# Substitutions in a minibinder against ribosomal protein uS8

The target is the bacterial small ribosomal subunit protein uS8.

Target sequence: MYIDLVNRIKNAQEAGKKIVRAPYSNMDKEIASLLLKRGFVSKVNIVGRGADKVIKIYLRPSAVSGFDFASKPSIQRYTGWKDIRPVKSGYGMLVLSTPKGIMSGEDARKEKVGGKVLFKIW

Starting binder sequence: MTFEDVFERLYEIMVGINRAETVRELEKLYRELEELERELKKVPIKSSKDRYYFNNSLNLIKMGMLQIRELIAMQ

Modelled complex:
């Protein structure tokens, strides 16, 4: 699910598109909001109602240099908050799924929670 | 059992999965996740925040179970 969202953003960025749409889910909204907070995208809107809700994401030119899915389908990785390391020497962000929500690696250290590594973005 | 108890136990199990060296250890951790899921389902949900914590915790438990099954199958 989140892999589809990230791929849509990646593909739209590479194609030079200004806007990408993805099906709504609570997890994907949290991911999009985190990307907005950290400046990887310029605007995030929820459009539609009920089952037809869509996340509309406005892209920033050249804001994303790359993605890395830190977990593979056959090998999922959990990390403890003490083991979290900077992404691209601090210019990127690690995105985690934790019991307290979707958060950056930096925030997970502050909250002292570990979780599943979703992806890195820089 | 409180959500904080769930968070602590889940963290311990997650670290254990990363460090497990044998199928026996992985099977024990799987049973611990099954027990934690049962305990999680008994935690009162009194707010939207509780629902949020419940859903996040359940998702991580299920993913941990899947990871263990995959690791065992790689034997």
């Amino acid at each position: 699910m989140y892999i589809d969202l990230v791929n849509r953003i990646k593909n739209a960025q590479e194609a030079g598109k200004k806007i990408v749409r993805a099906p709504y889910s609570n997890m994907d909204k949290e991911i999009a909001s985190l990307l907005l907070k950290r400046g990887f995208v310029s605007k995030v809107n929820i459009v539609g109602r009920g089952a037809d809700k869509v996340i509309k994401i406005y892209l920033r030119p050249s804001a994303v240099s790359g993605f890395d899915f830190a977990s593979k389908p056959s090998i999922q990785r959990y990390t403890g908050w003490k083991d979290i390391r900077p992404v691209k020497s601090g210019y990127g962000m690690l995105v985690l799924s934790t019991p307290k929500g979707i958060m950056s690696g930096e925030d997970a250290r502050k909250e002292k929670v570990g979780g599943k590594v979703l992806f890195k973005i820089w | 059992m409180t959500f904080e108890d769930v968070f602590e136990r889940l963290y311990e199990i997650m670290v254990g999965i990363n460090r497990a060296e044998t199928v026996r250890e992985l099977e024990k951790l799987y049973r611990e996740l099954e027990e934690l899921e049962r305990e999680l389902k008994k935690v009162p949900i009194k707010s939207s925040k509780d629902r949020y914590y419940f859903n996040n915790s359940l998702n991580l438990i299920k993913m941990g179970m899947l990871q263990i099954r995959e690791l065992i199958a790689m034997q």

Nothing here is measured in a laboratory: every structure and every outcome is a computed prediction.

1. Is S57W, in helix 3, predicted to make the binder less effective at binding the target? Result: Yes, far less effective than the starting design, which is our reference until a candidate surpasses it. The binder's serine only grazes target P99, and with tryptophan no reliable bound arrangement emerges. There may be too little room beside this target loop for so large a ring. Serine stays.

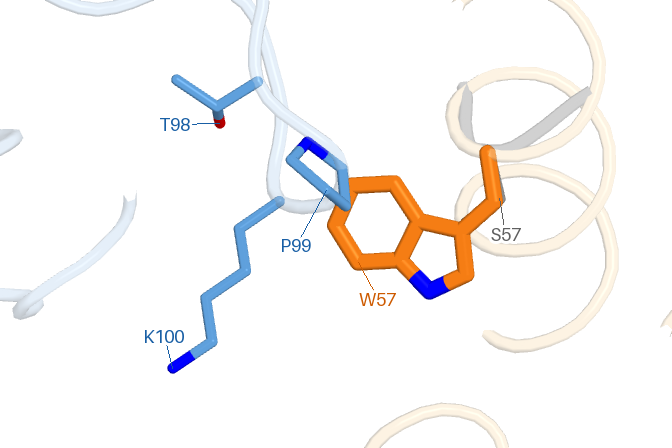
S57W overlaid on the earlier design's pose, with the old side chain in gray, the new one in orange and target T98, P99 and K100 in blue. Dashes in these pictures mark polar contacts in a single prediction; the text counts only contacts that most of the models share.

2. What binding outcome should we expect from M14F, in helix 1, relative to the reference? Result: Likely impaired. Methionine and phenylalanine both rest against target Y78 and G115, so the contacts alone do not explain the decline. Perhaps a flexible chain fits this surface better than a rigid ring, and the binder keeps M14.

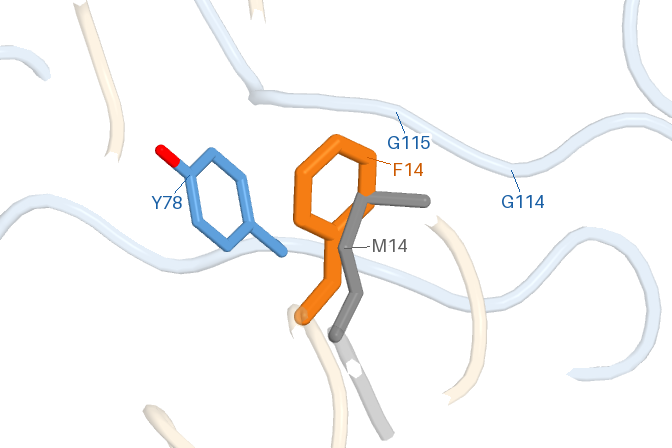
M14F in the binder beside target Y78, G114 and G115.

3. How would you categorise L60V, in helix 3: affinity-enhancing, affinity-reducing or affinity-neutral? Result: Predicted to be strongly affinity-reducing. Leucine lies against target S97, T98 and P99, whereas the valine candidate cannot be placed with confidence. Valine is also hydrophobic but shorter, which suggests that the interface, as it stands in this design, depends on leucine's reach. The substitution is dropped.

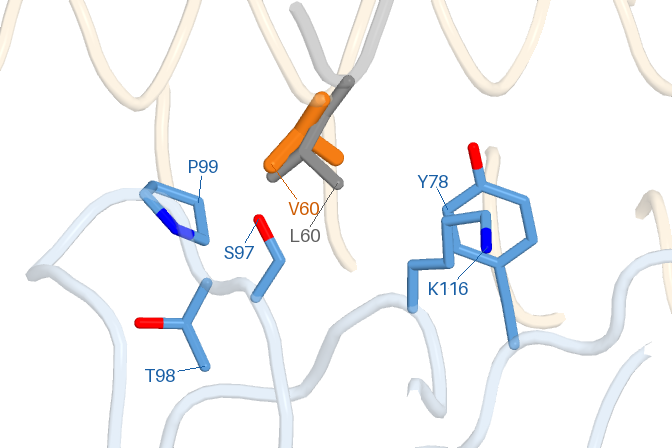
L60V with target Y78, S97, T98, P99 and K116.

4. Would F7Y, in helix 1, strengthen the binder's grip on the target? Result: No, it weakens the predicted grip. Either ring sits against target P99 and K100. Tyrosine adds a hydroxyl that gains no hydrogen bond to the target, so one possible cost is a polar group partly shielded from water without compensation. Phenylalanine is retained.

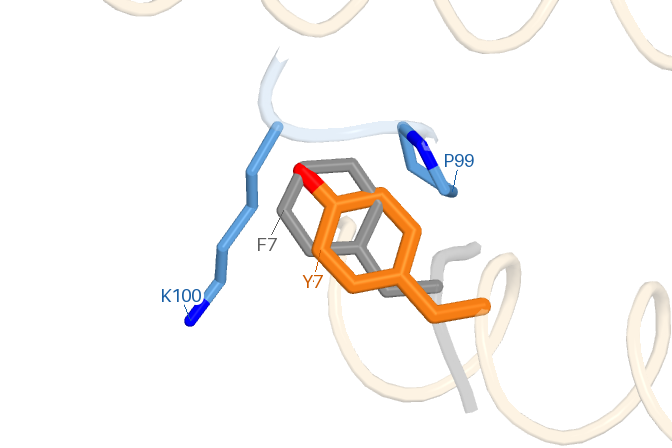
F7Y next to target P99 and K100.

5. Would L60G, in helix 3, be likely to compromise the binder's hold? Result: Yes, the prediction is a severe loss. Glycine removes the side chain that meets target S97, T98 and P99, and no convincing complex is found. It also tends to destabilise helices, so lost packing and a looser helix could both contribute. The reference is unchanged.

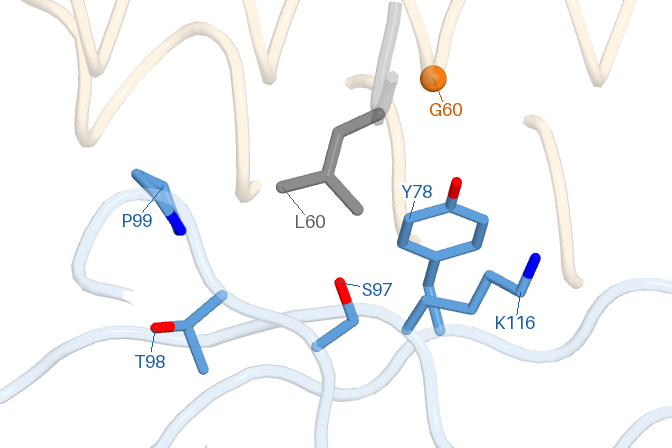
L60G among target Y78, S97, T98, P99 and K116.

6. Does Y53K, in helix 3, leave the binder less able to bind the target? Result: Yes, it is predicted to be much less able. Tyrosine leans on target K100, while the lysine candidate has no dependable placement. Trading a ring for a positive charge beside a lysine could be unfavorable in this design, but without a trustworthy structure the cause remains open. The binder keeps Y53.

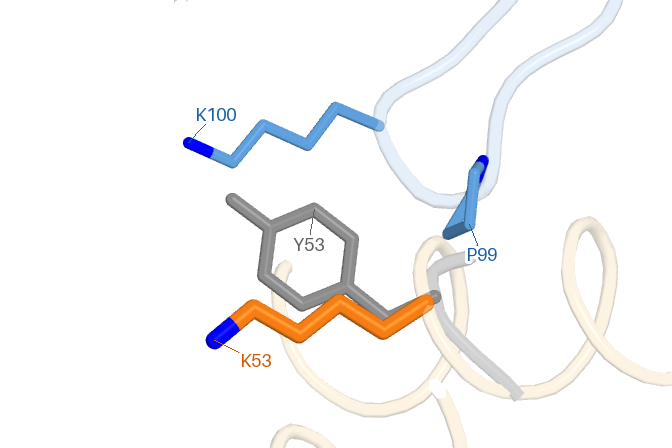
Y53K alongside target P99 and K100.

7. How is binding expected to compare with the reference after E70D, in helix 3? Result: Likely comparable. Glutamate only brushes target P73, and the shorter aspartate makes similarly slight contact with target S74. The charge is preserved and there is little packing to lose, which plausibly explains the indifference. The substitution is not carried forward.

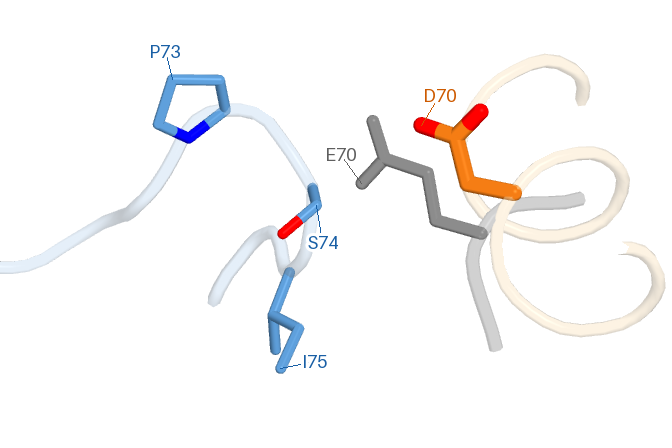
E70D near target P73, S74 and I75.

8. Is L66M, in helix 3, affinity-enhancing, affinity-reducing or affinity-neutral? Result: Affinity-neutral, as computed. Neither leucine nor methionine keeps up any contact with the target here. Exchanging similarly sized hydrophobic residues outside the contact surface would be expected to matter little, and leucine remains.

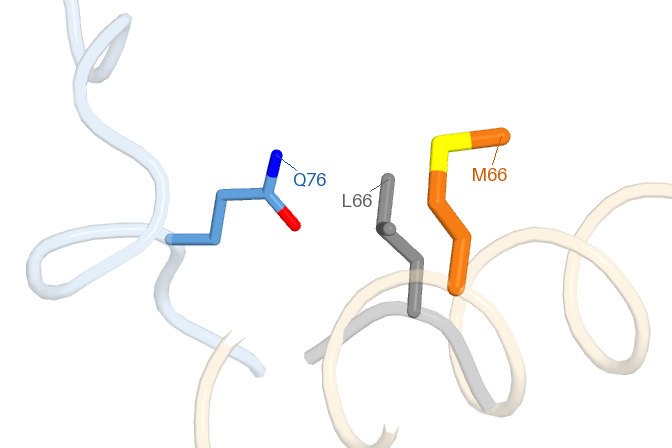
L66M shown with target Q76.

9. Would Y52S, in helix 3, give the binder a firmer grip? Result: No, the modelled grip weakens. Tyrosine hydrogen-bonds to target E30 and packs against both E30 and G101. Serine loses these contacts and merely skims target P99. Both side chains carry a hydroxyl, so the likely lesson is that the ring matters, supplying surface and holding that hydroxyl within reach of the carboxylate. Tyrosine stays.

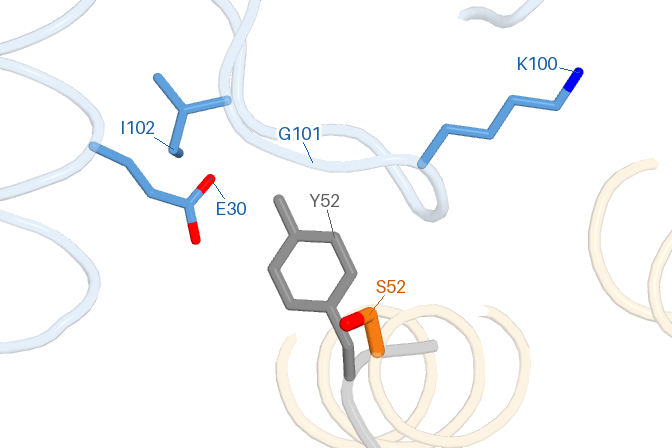
Y52S with target E30, K100, G101 and I102.

10. Is M63F, in helix 3, likely to compromise the hold on the target? Result: Unlikely; the hold is predicted to tighten greatly. Methionine touches target K116, and phenylalanine keeps that contact while also reaching target R77. The neighbours adjust: binder E70 gains a salt bridge to target R77, binder L60 exchanges target S97 and T98 for Y78, and binder Q67 stops packing against target Q76. A broad, flat ring may suit the long hydrocarbon stems of lysine and arginine on these target strands, though the surrounding shifts could share in the gain. This candidate becomes the reference.

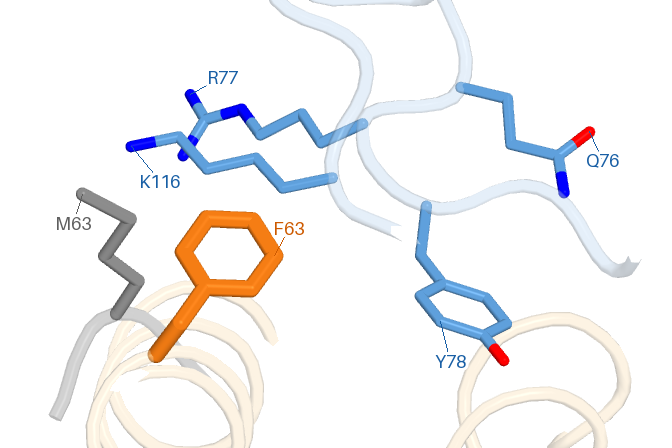
M63F beside target Q76, R77, Y78 and K116.

11. Does L60R, in helix 3, render the binder less effective against the target? Result: Yes, predicted binding falls sharply. In the reference, leucine nestles against target Y78 and P99, and with arginine the binder's position becomes uncertain. A long, charged side chain is probably hard to accommodate against these largely nonpolar rings. Leucine is kept.

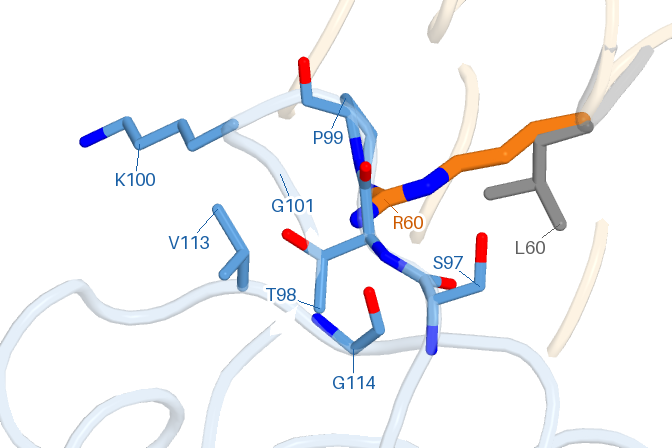
L60R overlaid on the earlier design's pose, with target S97 to G101, V113 and G114.

12. What is the expected binding outcome of Y11D, in helix 1, against the reference? Result: Likely improved. Tyrosine lies against target G80 and W81. Aspartate instead packs against target Y78, hydrogen-bonds to it, and also hydrogen-bonds to the backbone of target W81 and G114. Elsewhere, binder F7 reaches target V113, binder F63 shifts from target R77 to Q76, and binder Q67 hydrogen-bonds to the backbone of target Q76. The salt bridge between binder E70 and target R77 is lost, so it appears dispensable. A carboxylate is a good acceptor for backbone NH groups, and such directed bonds probably anchor helix 1 better than the ring does. The reference now carries M63F+Y11D.

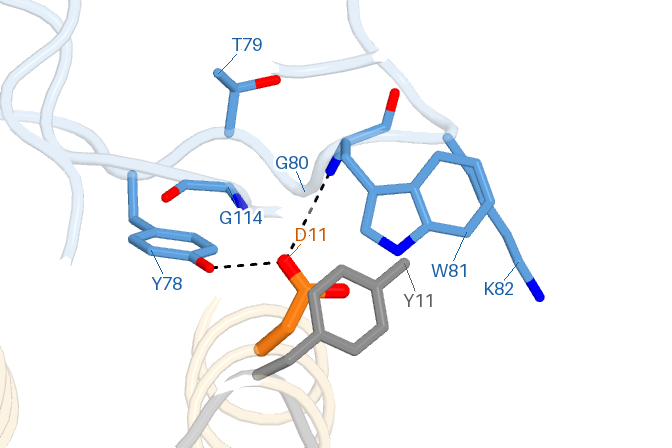
Y11D with target Y78, T79, G80, W81, K82 and G114.

13. In this reference, which category fits L60V in helix 3: affinity-enhancing, affinity-reducing or affinity-neutral? Result: Predicted to be affinity-neutral. Leucine contacts target T98 and P99, while valine contacts target Y78 and P99. Recall that the same substitution is very damaging in candidate 3. With binder F63 and D11 present, the interface may have enough support to tolerate a shorter side chain, though we cannot tell which of them supplies it. Leucine remains in the reference.

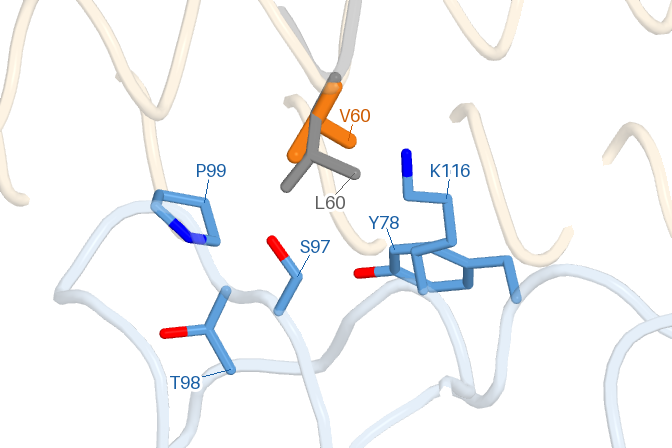
L60V surrounded by target Y78, S97, T98, P99 and K116.

14. Would E4K, in helix 1, strengthen how the binder grips the target? Result: No, predicted binding stays roughly where it is. Glutamate forms a salt bridge with target K100, whereas lysine finds no lasting partner. The hydrogen bond from binder Q67 to the backbone of target Q76 also disappears. Neither interaction seems essential, perhaps because water can satisfy these groups about as well. The binder keeps E4.

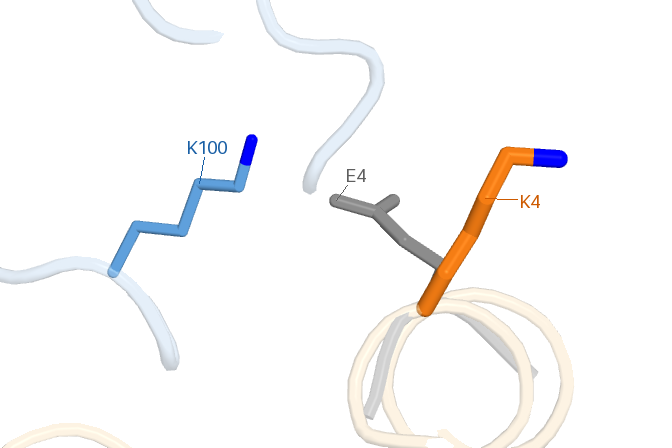
E4K shown with target K100.

15. Would you expect F7R, in helix 1, to compromise the binder's hold? Result: Yes, the modelled hold is badly compromised. Arginine preserves phenylalanine's contacts with target P99, K100 and V113, and adds a hydrogen bond to the backbone of target K112. However, it brings a positive charge close to target K100, and binder D11 loses its hydrogen bonds to the backbone of target W81 and G114. Repulsion and the disturbed anchor probably outweigh the new bond, and phenylalanine stays.

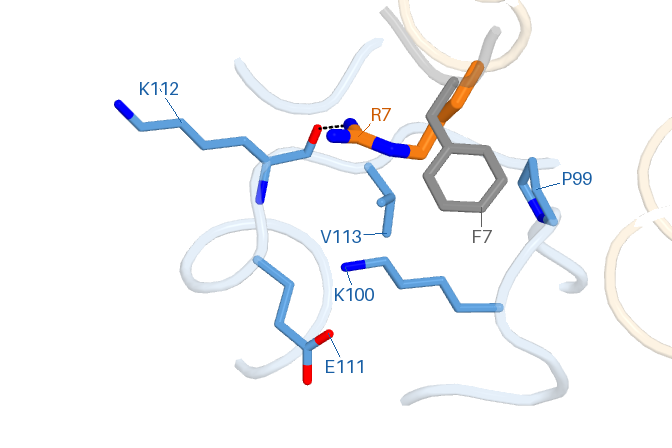
F7R among target P99, K100, E111, K112 and V113.

16. Does Y53F, in helix 3, make the binder less effective at binding? Result: No; it is predicted to be about equally effective. Phenylalanine rests on target K100 just as tyrosine does, suggesting that the hydroxyl contributes little here. The reference retains tyrosine.

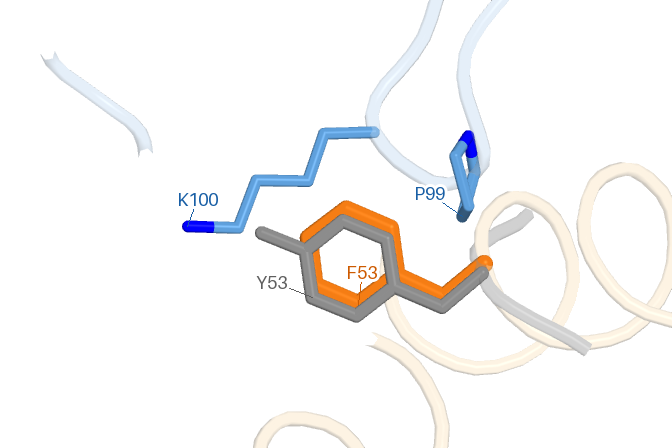
Y53F next to target P99 and K100.

17. Where should Y53R, in helix 3, leave binding relative to the reference? Result: Expected to be comparable. Packing against target K100 gives way to a close approach of like charges, and binder Q67 loses its hydrogen bond to the backbone of target Q76. These contacts do not explain the tolerance. The contrast with Y53K in candidate 6 might reflect a better supported interface or a difference between arginine and lysine, since both background and residue differ. Arginine is not adopted.

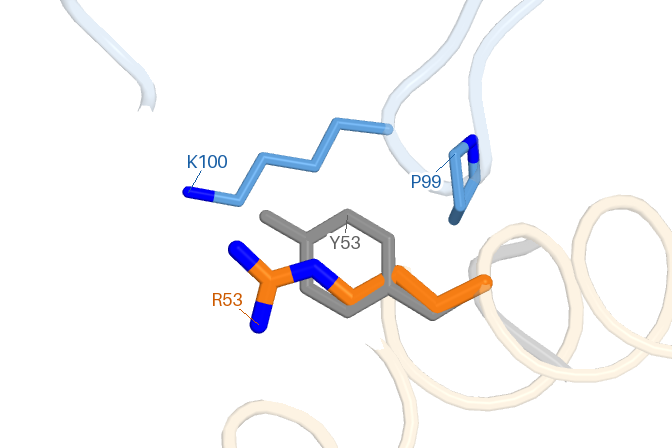
Y53R beside target P99 and K100.

18. Would you class D11E, in helix 1, as affinity-enhancing, affinity-reducing or affinity-neutral? Result: Affinity-neutral in the prediction. Glutamate reproduces aspartate's packing and hydrogen bonding with target Y78, along with its bonds to the backbone of target W81 and G114. Added packing against target G80 and W81 brings no clear benefit. The shared carboxylate therefore seems to matter more than chain length, and aspartate stays.

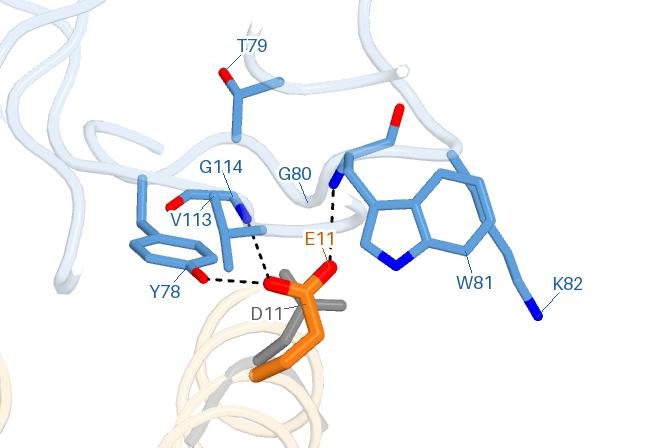
D11E with target Y78 to K82, V113 and G114.

The best design overall is M63F+Y11D, from candidate 12. Its interface is modelled with confidence, and it is predicted to bind far better than the starting design.

Final binder sequence: MTFEDVFERLDEIMVGINRAETVRELEKLYRELEELERELKKVPIKSSKDRYYFNNSLNLIKFGMLQIRELIAMQ

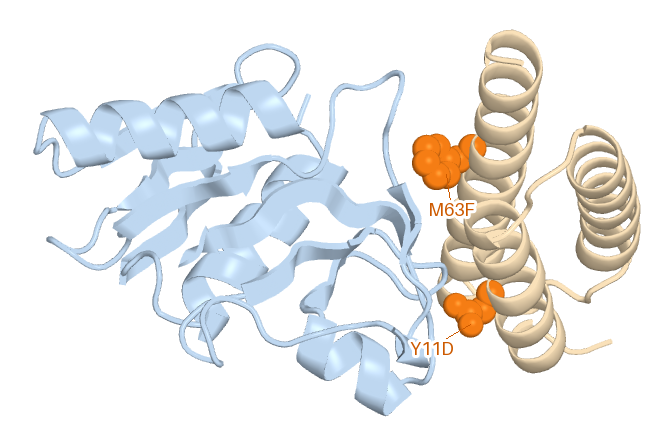
The whole final complex, with the target in pale blue, the binder in pale orange and the substituted binder side chains D11 and F63 as orange spheres.

So what does this target want from a binder? On helix 1, the predictions favor a carboxylate at position 11, either aspartate or glutamate, bonding to target Y78 and the backbone of target W81 and G114. They prefer phenylalanine at position 7, against target P99, K100 and V113, and methionine over phenylalanine at position 14, against target Y78.

On helix 3, they favor phenylalanine at position 63, against target Q76 and K116, and tyrosine at position 52, reaching target E30. Position 60 calls for a hydrophobic side chain against target P99: leucine serves throughout, while valine suffices only in the improved design. Binder N18 and N56 hydrogen-bond to the backbone of target Y78 and P99 respectively, but their importance is untested.

The predictions argue against arginine at binder positions 7 and 60, tyrosine at 7, tryptophan at 57, serine at 52 and glycine at 60. Positions 4, 66 and 70 accept the substitutions tried. Position 53 accepts phenylalanine or arginine in the improved design, although lysine fares very poorly in the starting one, so a tolerance predicted in one design should not be assumed in another.